# Interface Mutations in a Minibinder Against a Bacterial Nucleotidyltransferase

The target is a nucleotidyltransferase from Alphaproteobacteria, possibly one domain of the full protein. Enzymes of this broad class transfer nucleotide groups onto acceptor molecules. The binder is a minibinder of 88 residues.

Target sequence: MILIQSHQLRWIEHNLIDNDVPFVVIGGVAVKFHSPARETEDVDLFVGADPIVIERLVAGIPDLALDPKAKAKLLDHRVGHFKVAGQHKIDVLSFAPGLDFEEAHRTAEIYELDGAAIRILNRPLLIAHKRAVGEPKDLEDVKLLEQTVASEF

Starting binder sequence: MSTVSLERQPDREGVTLEVTHEGYDITLEAVRNDDGEISVAQFSDDEAVFQNPGFVSRQLDALEDAFEDFLETGDEADVERRIREAAQ

Predicted complex (target, then binder):
């Protein structure tokens, strides 16, 4: 089962891991991790709004090439959403409804991929997040997550 | 109820938009990176903007599509119009 494509992992390594930016995978990939029948192509990366982390994110995003004015706004406000277009299909979010980053990161499940340990949002927090978003698509994900037998063993 | 203004970025292929939507000030950015990929971003002073993920998604999707066309046409008014429409 492939959750994250090689080109996405390399982007994540280059922009987040190598810059010591902690993150947790949420969204459709997190649903697929817990309920493998779920299909998705987009990777949603929750990084939170810790000022030190936001500074590292801004310093380590040569591939996003944010304008200096936009970088200054992100540092000042700490709330933003970045979408990487093209073949990567990666979103980076500093805010996710219903989630606290420290809790999400501390309690994340580990997915090993090509020597990297990738944090995936745990099932209870993923359900809470999807309910907080509350769109019809997200509520369908809640049904999948609640119906799937926990395979913690 | 949405107002939109666009500025071209001076040193690269990019645009910055200032959007006022229902009393919230939102900044959008689209750029073409050195490797040719397009990146879009949304910022706001207020977390309340991001509690409506449908609105956030519509704005970013519209900007990505409009900016692809803008890179070919240079039509700033088209970008502003499409962003204004996506806010409705």
């Amino acid at each position: 089962m492939i959750l994250i494509q090689s080109h996405q992992l390399r982007w994540i390594e280059h922009n987040l891991i190598d810059n010591d930016v902690p993150f947790v995978v949420i969204g459709g990939v997190a649903v697929k991790f817990h309920s493998p029948a779920r299909e998705t192509e987009d990777v949603d990366l929750f990084v939170g709004a810790d000022p030190i982390v936001i500074e590292r994110l801004v310093a380590g995003i040569p591939d996003l090439a944010l304008d200096p004015k936009a970088k200054a706004k992100l540092l000042d406000h700490r709330v933003g959403h970045f979408k990487v277009a093209g073949q990567h299909k990666i979103d980076v979010l500093s805010f996710a409804p219903g989630l606290d980053f420290e809790e999400a990161h501390r309690t994340a499940e580990i997915y090993e991929l090509d020597g990297a340990a990738i944090r995936i949002l745990n099932r209870p927090l993923l359900i809470a997040h999807k309910r907080a978003v509350g769109e019809p698509k997200d509520l369908e994900d809640v049904k999948l997550l609640e119906q799937t037998v926990a395979s913690e063993f | 109820m949405s107002t939109v203004s666009l500025e071209r970025q001076p040193d690269r292929e990019g645009v910055t938009l200032e959007v006022t939507h229902e009393g919230y000030d939102i900044t959008l950015e689209a750029v073409r990176n050195d490797d040719g990929e397009i990146s879009v971003a949304q910022f706001s002073d207020d977390e309340a903007v991001f509690q409506n993920p449908g609105f956030v998604s519509r704005q970013l999707d519209a900007l990505e599509d409009a900016f692809e066309d803008f890179l070919e046409t240079g039509d700033e008014a088209d970008v502003e119009r499409r962003i204004r429409e996506a806010a409705q």

All structures and all binding outcomes described here are computed predictions; none has been measured.

The site on the target combines three kinds of surface. A strand running from Val79 to Lys83 offers an exposed backbone edge along with the side chains of His81, Phe82 and Lys83. Beside it, Leu66, Ala70 and Leu74 form a greasy patch, with the basic Lys73 close by. Loops add the acidic residues Asp63 and Asp67, and Phe95 and Val133 extend the nonpolar surface.

In the starting model, the binder's strand 4 lies along the target strand. The backbones of Ile38, Val40 and Gln42 hydrogen-bond with those of the target's Ala85, Lys83 and His81. Binder Phe43 fills the greasy patch, and Phe50 covers Val79, Gly80, His81 and Phe95. Around this core, binder Glu18 pairs with Lys73, while Asp61 and Glu64 pair with Lys83. This design is the first baseline, and each mutant below is compared with the baseline current at that point.

1. The first mutant is E18P/E29D. Glu18, on strand 2, forms a salt bridge with the target's Lys73. Glu29, on strand 3, rests against Leu66 and Asp67 and hydrogen-bonds to the backbone of Asp67, although its negative charge also sits near that acidic side chain. Predicted affinity is essentially unchanged, and the baseline stays. Pro18 makes no lasting contact with the target. Asp29 is still close to Asp67 and now touches Ala70. Elsewhere, binder Asp45 exchanges its contact with His77 for a salt bridge with Arg78, which may compensate for the lost pairing with Lys73.

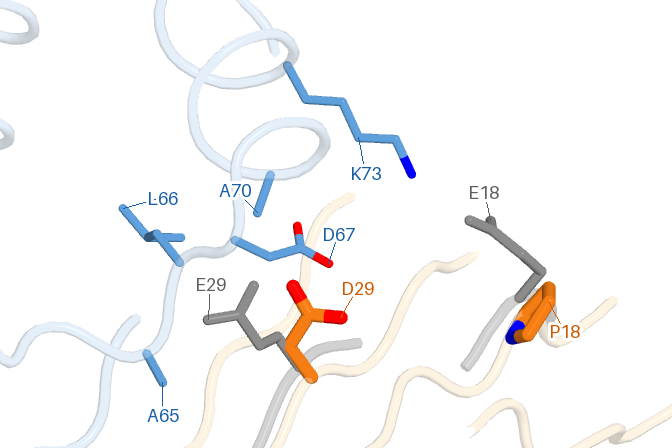
Close-up of E18P and E29D beside target residues Ala65, Leu66, Asp67, Ala70 and Lys73, with the old side chains in gray, the new ones in orange and the target's in blue. These views use one predicted model apiece and draw its polar contacts as dashes; the text goes by what most predictions agree on, which may be fewer bonds.

2. The mutant I38S/L60E changes two nonpolar residues to polar ones. Ile38, on strand 4, packs against the target's Ala85 and shares a backbone hydrogen bond with it. Leu60, on helix 2, covers His81 and Lys83. This mutant is expected to bind about as well as the baseline, which is kept. Ser38 only grazes Ala85 and Gly86, and the contacts of Val40 with Lys83 and of Glu64 with Ala85 disappear. Glu60, however, still packs on His81 and adds a hydrogen bond to it. That polar contact may offset some of the lost nonpolar contact, even with Asp91 nearby as a like charge.

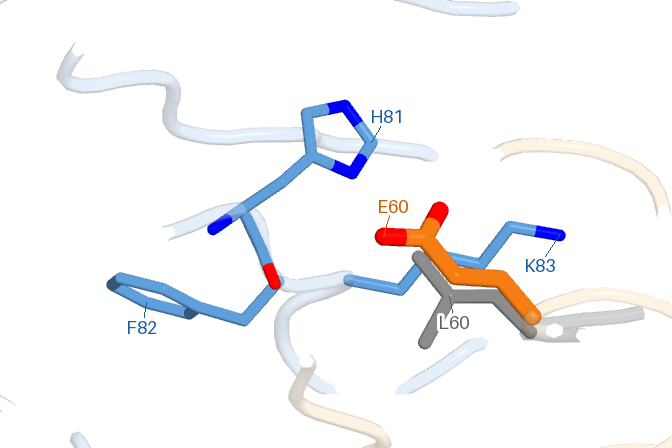
Close-up of L60E beside target residues His81, Phe82 and Lys83.

3. I38W/A41V enlarges two positions on strand 4. Ile38 has the Ala85 contacts just described, and Ala41 sits directly against the target's Phe82. The mutant is a far poorer predicted binder, so neither mutation is kept. The model no longer places the binder with confidence, which leaves no new contacts to interpret. One plausible reading is that the closely fitted strand has little room for added bulk, but the pair cannot show which residue matters more.

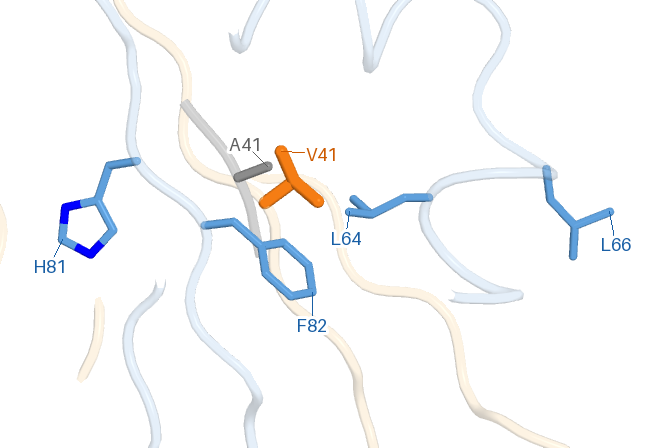
Close-up of A41V beside target residues Leu64, Leu66, His81 and Phe82.

4. In E7I/E47D, Glu7 lies on strand 1, where it just reaches the target's Lys69. Glu47, on helix 1, packs against Val79 and Phe95. Binding is predicted to be no better and no worse, and the baseline remains. Ile7 has no steady partner, while the shorter Asp47 keeps both of its predecessor's contacts. Small exchanges occur elsewhere: binder Thr16 gains a hydrogen bond to Asp67 and Glu37 reaches Ala85, while Ile38 and Glu64 lose their packing on Ala85. Since the contacts at position 47 survive, the level result is unsurprising.

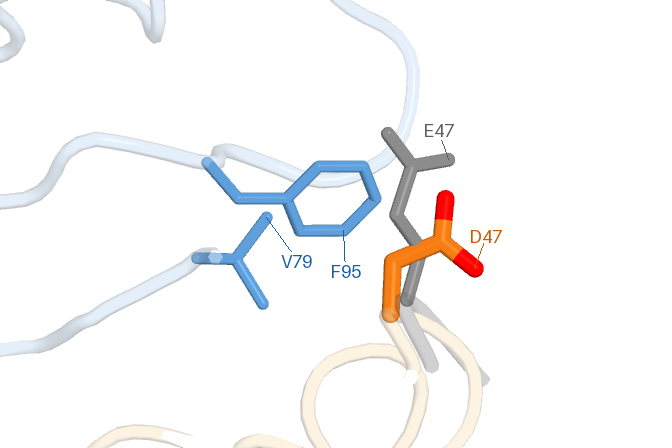
Close-up of E47D beside target residues Val79 and Phe95.

5. Q9M/V56I makes two conservative changes. Gln9, in a loop near the binder's start, lies against the target's Asp67, and Val56, on helix 2, packs on His81. The mutant ranks level with the baseline in predicted affinity, so the baseline does not change. Met9 still touches Asp67 and Ile56 still touches His81. Similar size and unchanged partners probably explain why so little happens.

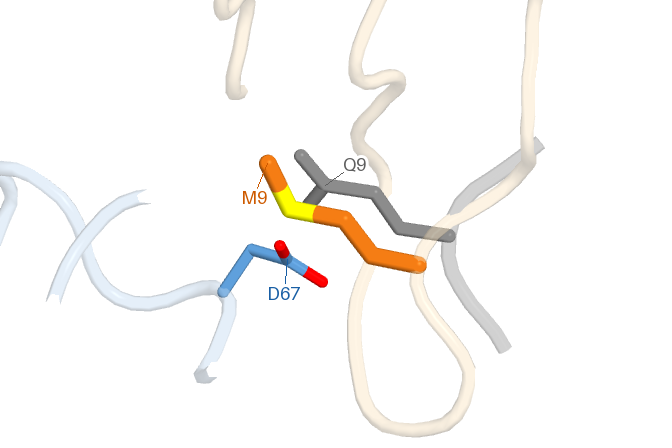
Close-up of Q9M beside target residue Asp67.

6. S44V/V56A alters the end of strand 4 and returns to helix 2. Ser44 grazes the target's His77 and Val79, while Val56 packs on His81. The mutant is expected to be a weaker binder, and it is set aside. The whole pose shifts. Val44 forms a backbone hydrogen bond with Val79, and binder Val49 picks up contacts with Val79 and Phe95, but Ala56 no longer reaches the target. Arg12 also leaves Ala65, and the backbone bond between Ile38 and Ala85 is lost. Alanine may be too short to cover His81 from position 56, though the shift in pose and the second mutation leave this uncertain.

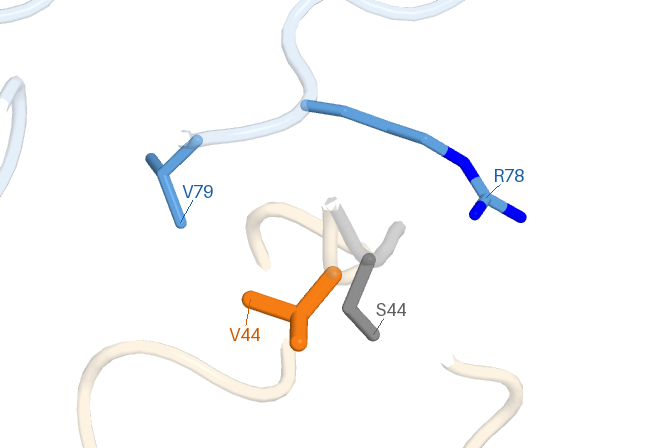
Close-up of S44V beside target residues Arg78 and Val79.

7. I38F/L60P tests an aromatic residue on strand 4 and a proline within helix 2. Ile38 again starts with its packing and backbone bond at Ala85, and Leu60 with its cover over His81 and Lys83. Predicted affinity is much lower, and the baseline stands. No reliable placement emerges, so the new contacts cannot be read. Proline tends to disrupt helices, which may contribute, but the bulk of Phe38 could equally be responsible.

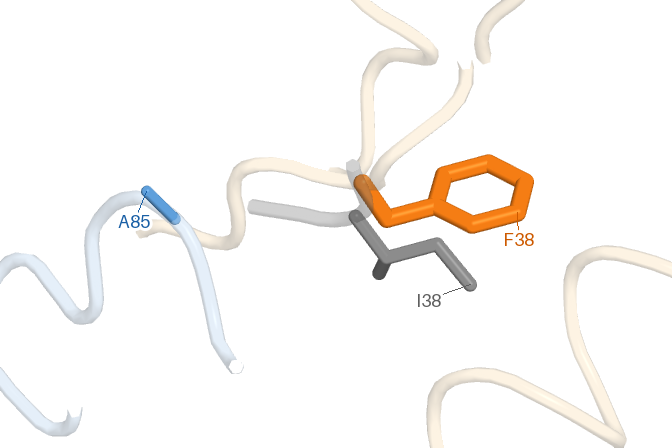
Close-up of I38F beside target residue Ala85.

8. Q42I/F43L changes neighboring residues at the center of strand 4. Gln42 bonds through its backbone to the target's His81, and Phe43 packs on Ala70, Leu74 and Phe82. This mutant is predicted to bind better and becomes the new baseline, carrying both mutations forward. Ile42 keeps the backbone bond and now also packs its side chain on His81. Leu43 holds all three earlier contacts and adds Leu66. The extra nonpolar contact at both positions probably helps, though their shares cannot be separated. Thr16 also gains a hydrogen bond to Asp67.

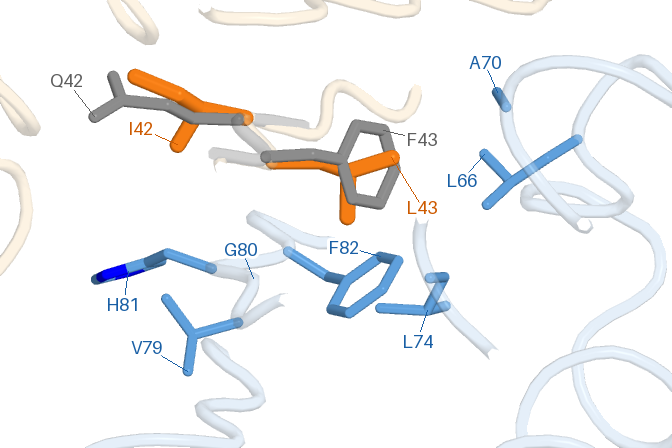
Close-up of Q42I and F43L beside target residues Leu66, Ala70, Leu74, Val79, Gly80, His81 and Phe82.

9. Built on that baseline, E29A/G54A places alanine at two sites. Glu29 now packs only on the target's Leu66, and Gly54, on helix 2, barely meets Glu135. The mutant is expected to be a much stronger binder and is the new baseline, with both alanines retained. Ala29 settles against Ala65, while Ala54 touches Glu135 as lightly as glycine did. Gln9 gains a hydrogen bond to the backbone of Ala65, and Glu37 packs on Ala85 and Gln87. Removing an acid from the neighborhood of Asp67 may ease repulsion, but the pair does not isolate this effect from that of G54A.

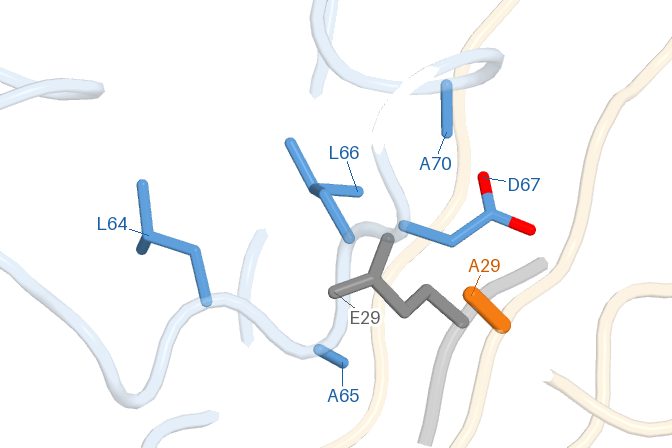
Close-up of E29A beside target residues Leu64, Ala65, Leu66, Asp67 and Ala70.

10. S44E/Q51Y introduces a charge and an aromatic ring. In the current baseline, Ser44 shares a backbone hydrogen bond with the target's Val79, and Gln51, on helix 1, packs on Phe95. The mutant is predicted to bind far worse, and the baseline is retained. With no trustworthy pose, the model gives no contacts that would explain the drop or assign it to either mutation.

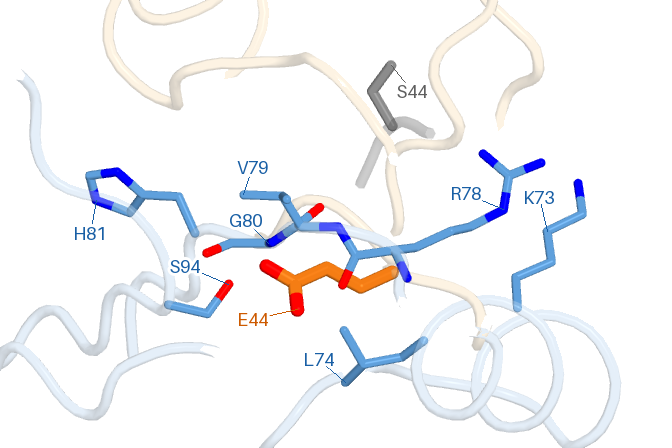
Close-up of S44E, laid onto the earlier design's pose, beside target residues Lys73, Leu74, Arg78, Val79, Gly80, His81 and Ser94.

11. L43Q/D61S affects both the greasy patch and a charge pair. Leu43 touches Leu66, Ala70, Leu74 and Phe82 on the target, and Asp61, on helix 2, forms a salt bridge with Lys83. Binding is predicted to be severely impaired, so the baseline is unchanged. Gln43 keeps only Leu74, and Ser61 has no steady contact. New contacts from Asp45 to His77 and from Glu47 to Val79 do not make up the difference. A polar side chain suits a nonpolar patch poorly, and the lost charge pair may add to the cost.

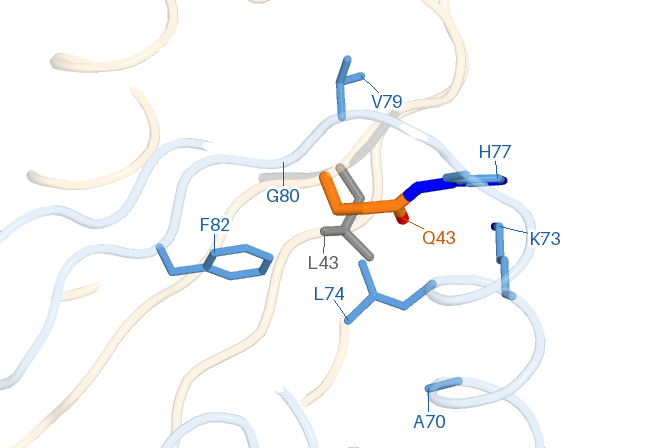
Close-up of L43Q beside target residues Ala70, Lys73, Leu74, His77, Val79, Gly80 and Phe82.

12. A41V/E64Y revisits Ala41, which packs on the target's Phe82, and replaces Glu64, the helix 2 residue paired with Lys83. This is a far poorer predicted binder, and the baseline holds. The model again fails to settle on a dependable pose. Tyrosine cannot supply the negative charge that glutamate offers Lys83, and valine adds bulk beside Phe82; either change could contribute.

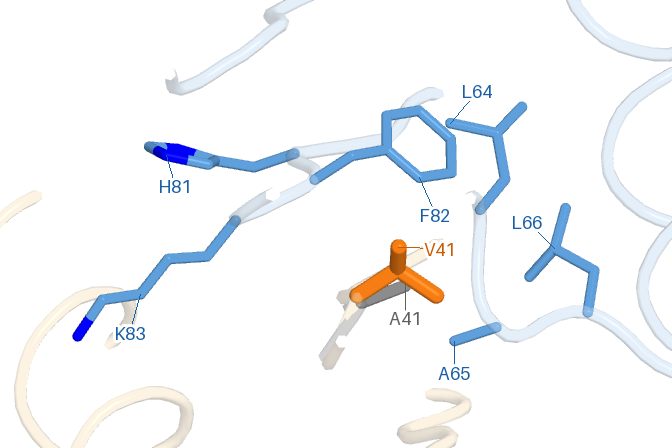
Close-up of A41V, laid onto the earlier design's pose, beside target residues Leu64, Ala65, Leu66, His81, Phe82 and Lys83.

13. Y24K/D35E lies toward the edge of the interface. Tyr24, on strand 3, has no steady contact with the target, whereas Asp35, in a loop, hydrogen-bonds to Gln87. The mutant is a better predicted binder, and both mutations enter the new baseline. Yet Lys24 makes no steady contact either, and Glu35 gives up the bond to Gln87. The contacts therefore do not explain the gain.

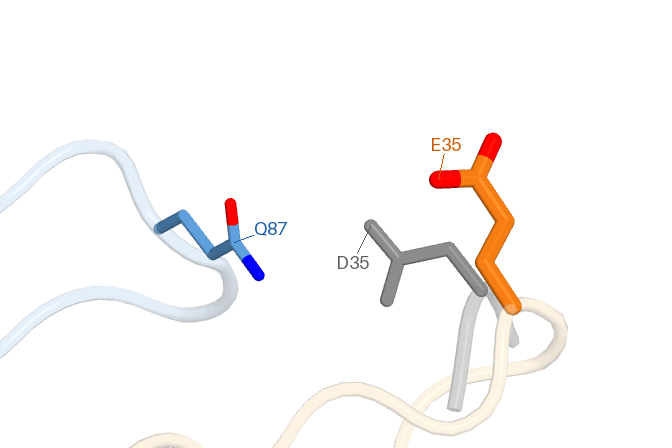
Close-up of D35E beside target residue Gln87.

14. A29V/A41L enlarges two alanines. Ala29 rests on the target's Ala65, and Ala41 on Phe82. Predicted affinity falls sharply, and the baseline remains in place. Val29 moves to Leu66, while Leu41 touches both Leu66 and Phe82. Despite this added nonpolar contact, hydrogen bonds disappear: Gln9 to the backbone of Ala65, Thr16 to Asp67, and Ser39 to the backbone of Asp63. The extra bulk may disturb the fit on which these polar contacts depend.

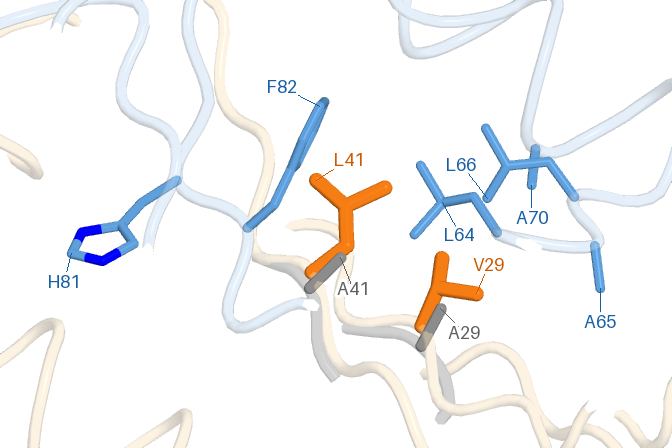
Close-up of A29V and A41L beside target residues Leu64, Ala65, Leu66, Ala70, His81 and Phe82.

15. P10R/L60A pairs a loop change with a shortened helix 2 residue. Pro10 only skims the target's Asp67, and Leu60 packs on His81. The mutant is predicted to bind worse and is not adopted. Arg10 finds no steady partner, despite the acidic residue nearby, and Ala60 merely brushes Lys83. The backbone bond between Ile38 and Ala85 returns, but Gln9, Arg12 and Ser39 lose their hydrogen bonds to the backbones of Ala65, Leu66 and Asp63. Alanine's smaller nonpolar surface probably covers His81 less well.

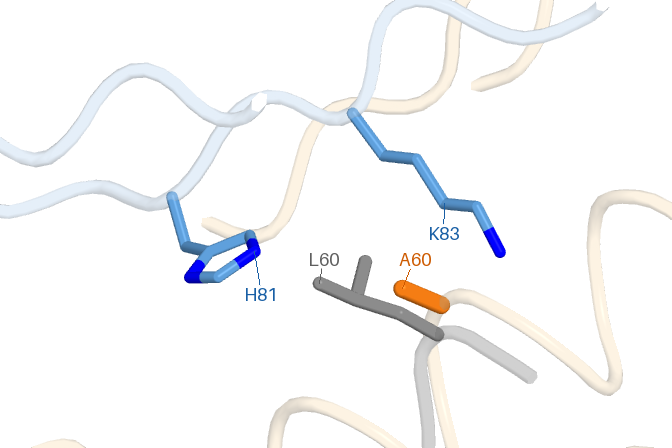
Close-up of L60A beside target residues His81 and Lys83.

16. A29Y/E47A puts a large aromatic residue on strand 3 and removes a charge from helix 1. Ala29 packs on the target's Ala65, and Glu47 on Phe95. The mutant is expected to be a much weaker binder, and the baseline is kept. Tyr29 reaches Ala70 instead, while Ala47 still touches Phe95. Arg12 packs on Leu66 but loses its hydrogen bonds to the backbones of Pro62 and Leu66, and Gln9 loses its bond to that of Ala65. Tyrosine's size may upset this loop contact, although E47A cannot be excluded as a contributor.

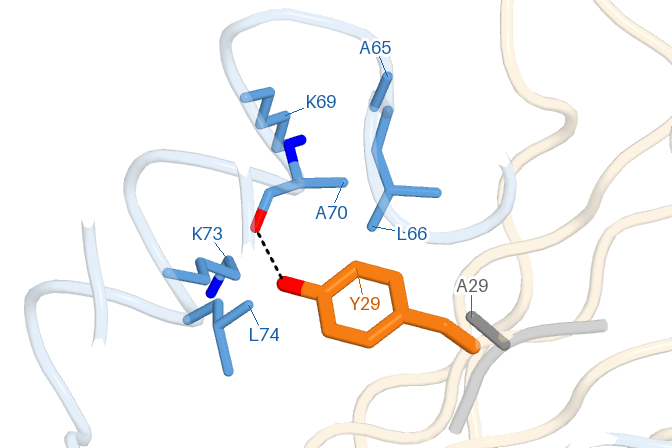
Close-up of A29Y beside target residues Ala65, Leu66, Lys69, Ala70, Lys73 and Leu74.

The overall best design is the baseline formed by Y24K/D35E, which also carries Q42I/F43L and E29A/G54A. It is predicted to bind far better than the starting design, with a confidently modelled interface.

Final binder sequence: MSTVSLERQPDREGVTLEVTHEGKDITLAAVRNDEGEISVAILSDDEAVFQNPAFVSRQLDALEDAFEDFLETGDEADVERRIREAAQ

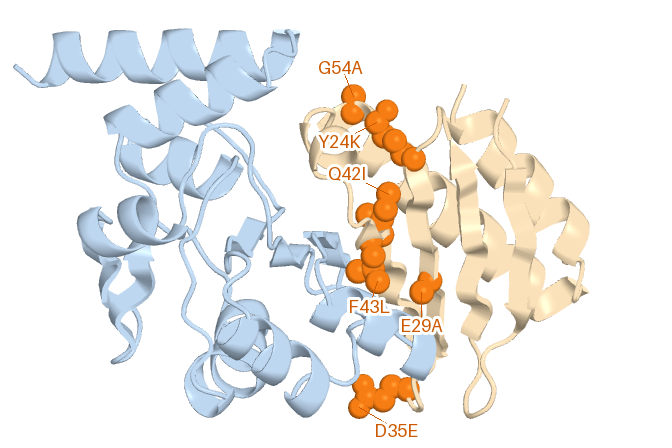
The whole final complex, with the target in pale blue, the binder in pale orange and the side chains that differ from the start shown as orange spheres.

What this target wants, according to these predictions, is a closely fitted strand with nonpolar side chains at its center and acids placed only where the target is basic. The backbone of strand 4 should stay paired with the target's Val79 to Lys83 strand. Position 43 favors a nonpolar side chain such as leucine over the greasy patch, and position 42 appears to suit isoleucine against His81. Glutamine at position 43 is best avoided, although it was tried alongside the loss of Asp61.

Small residues are favored at positions 29 and 41. Alanine accompanies the large gain at position 29, while valine and tyrosine there accompany large losses. Every enlargement of Ala41 also coincides with a large loss, though always with a partner mutation. Tryptophan and phenylalanine at position 38 carry the same warning and the same doubt.

On helix 2, nonpolar side chains at positions 56 and 60 should be long enough to cover His81. Glutamate is tolerated at position 60, whereas alanine or proline is a riskier choice. Keeping Asp61 and Glu64 opposite Lys83 is the prudent course, as is leaving Ser44 and Gln51 alone. Glu18 pairs sensibly with Lys73, but its replacement by proline, alongside E29D, brings no predicted loss, so that contact may be less critical. Near Asp67, the safer choice is to avoid another acid and preserve the hydrogen bonds that Gln9, Arg12 and Thr16 make with the surrounding loop.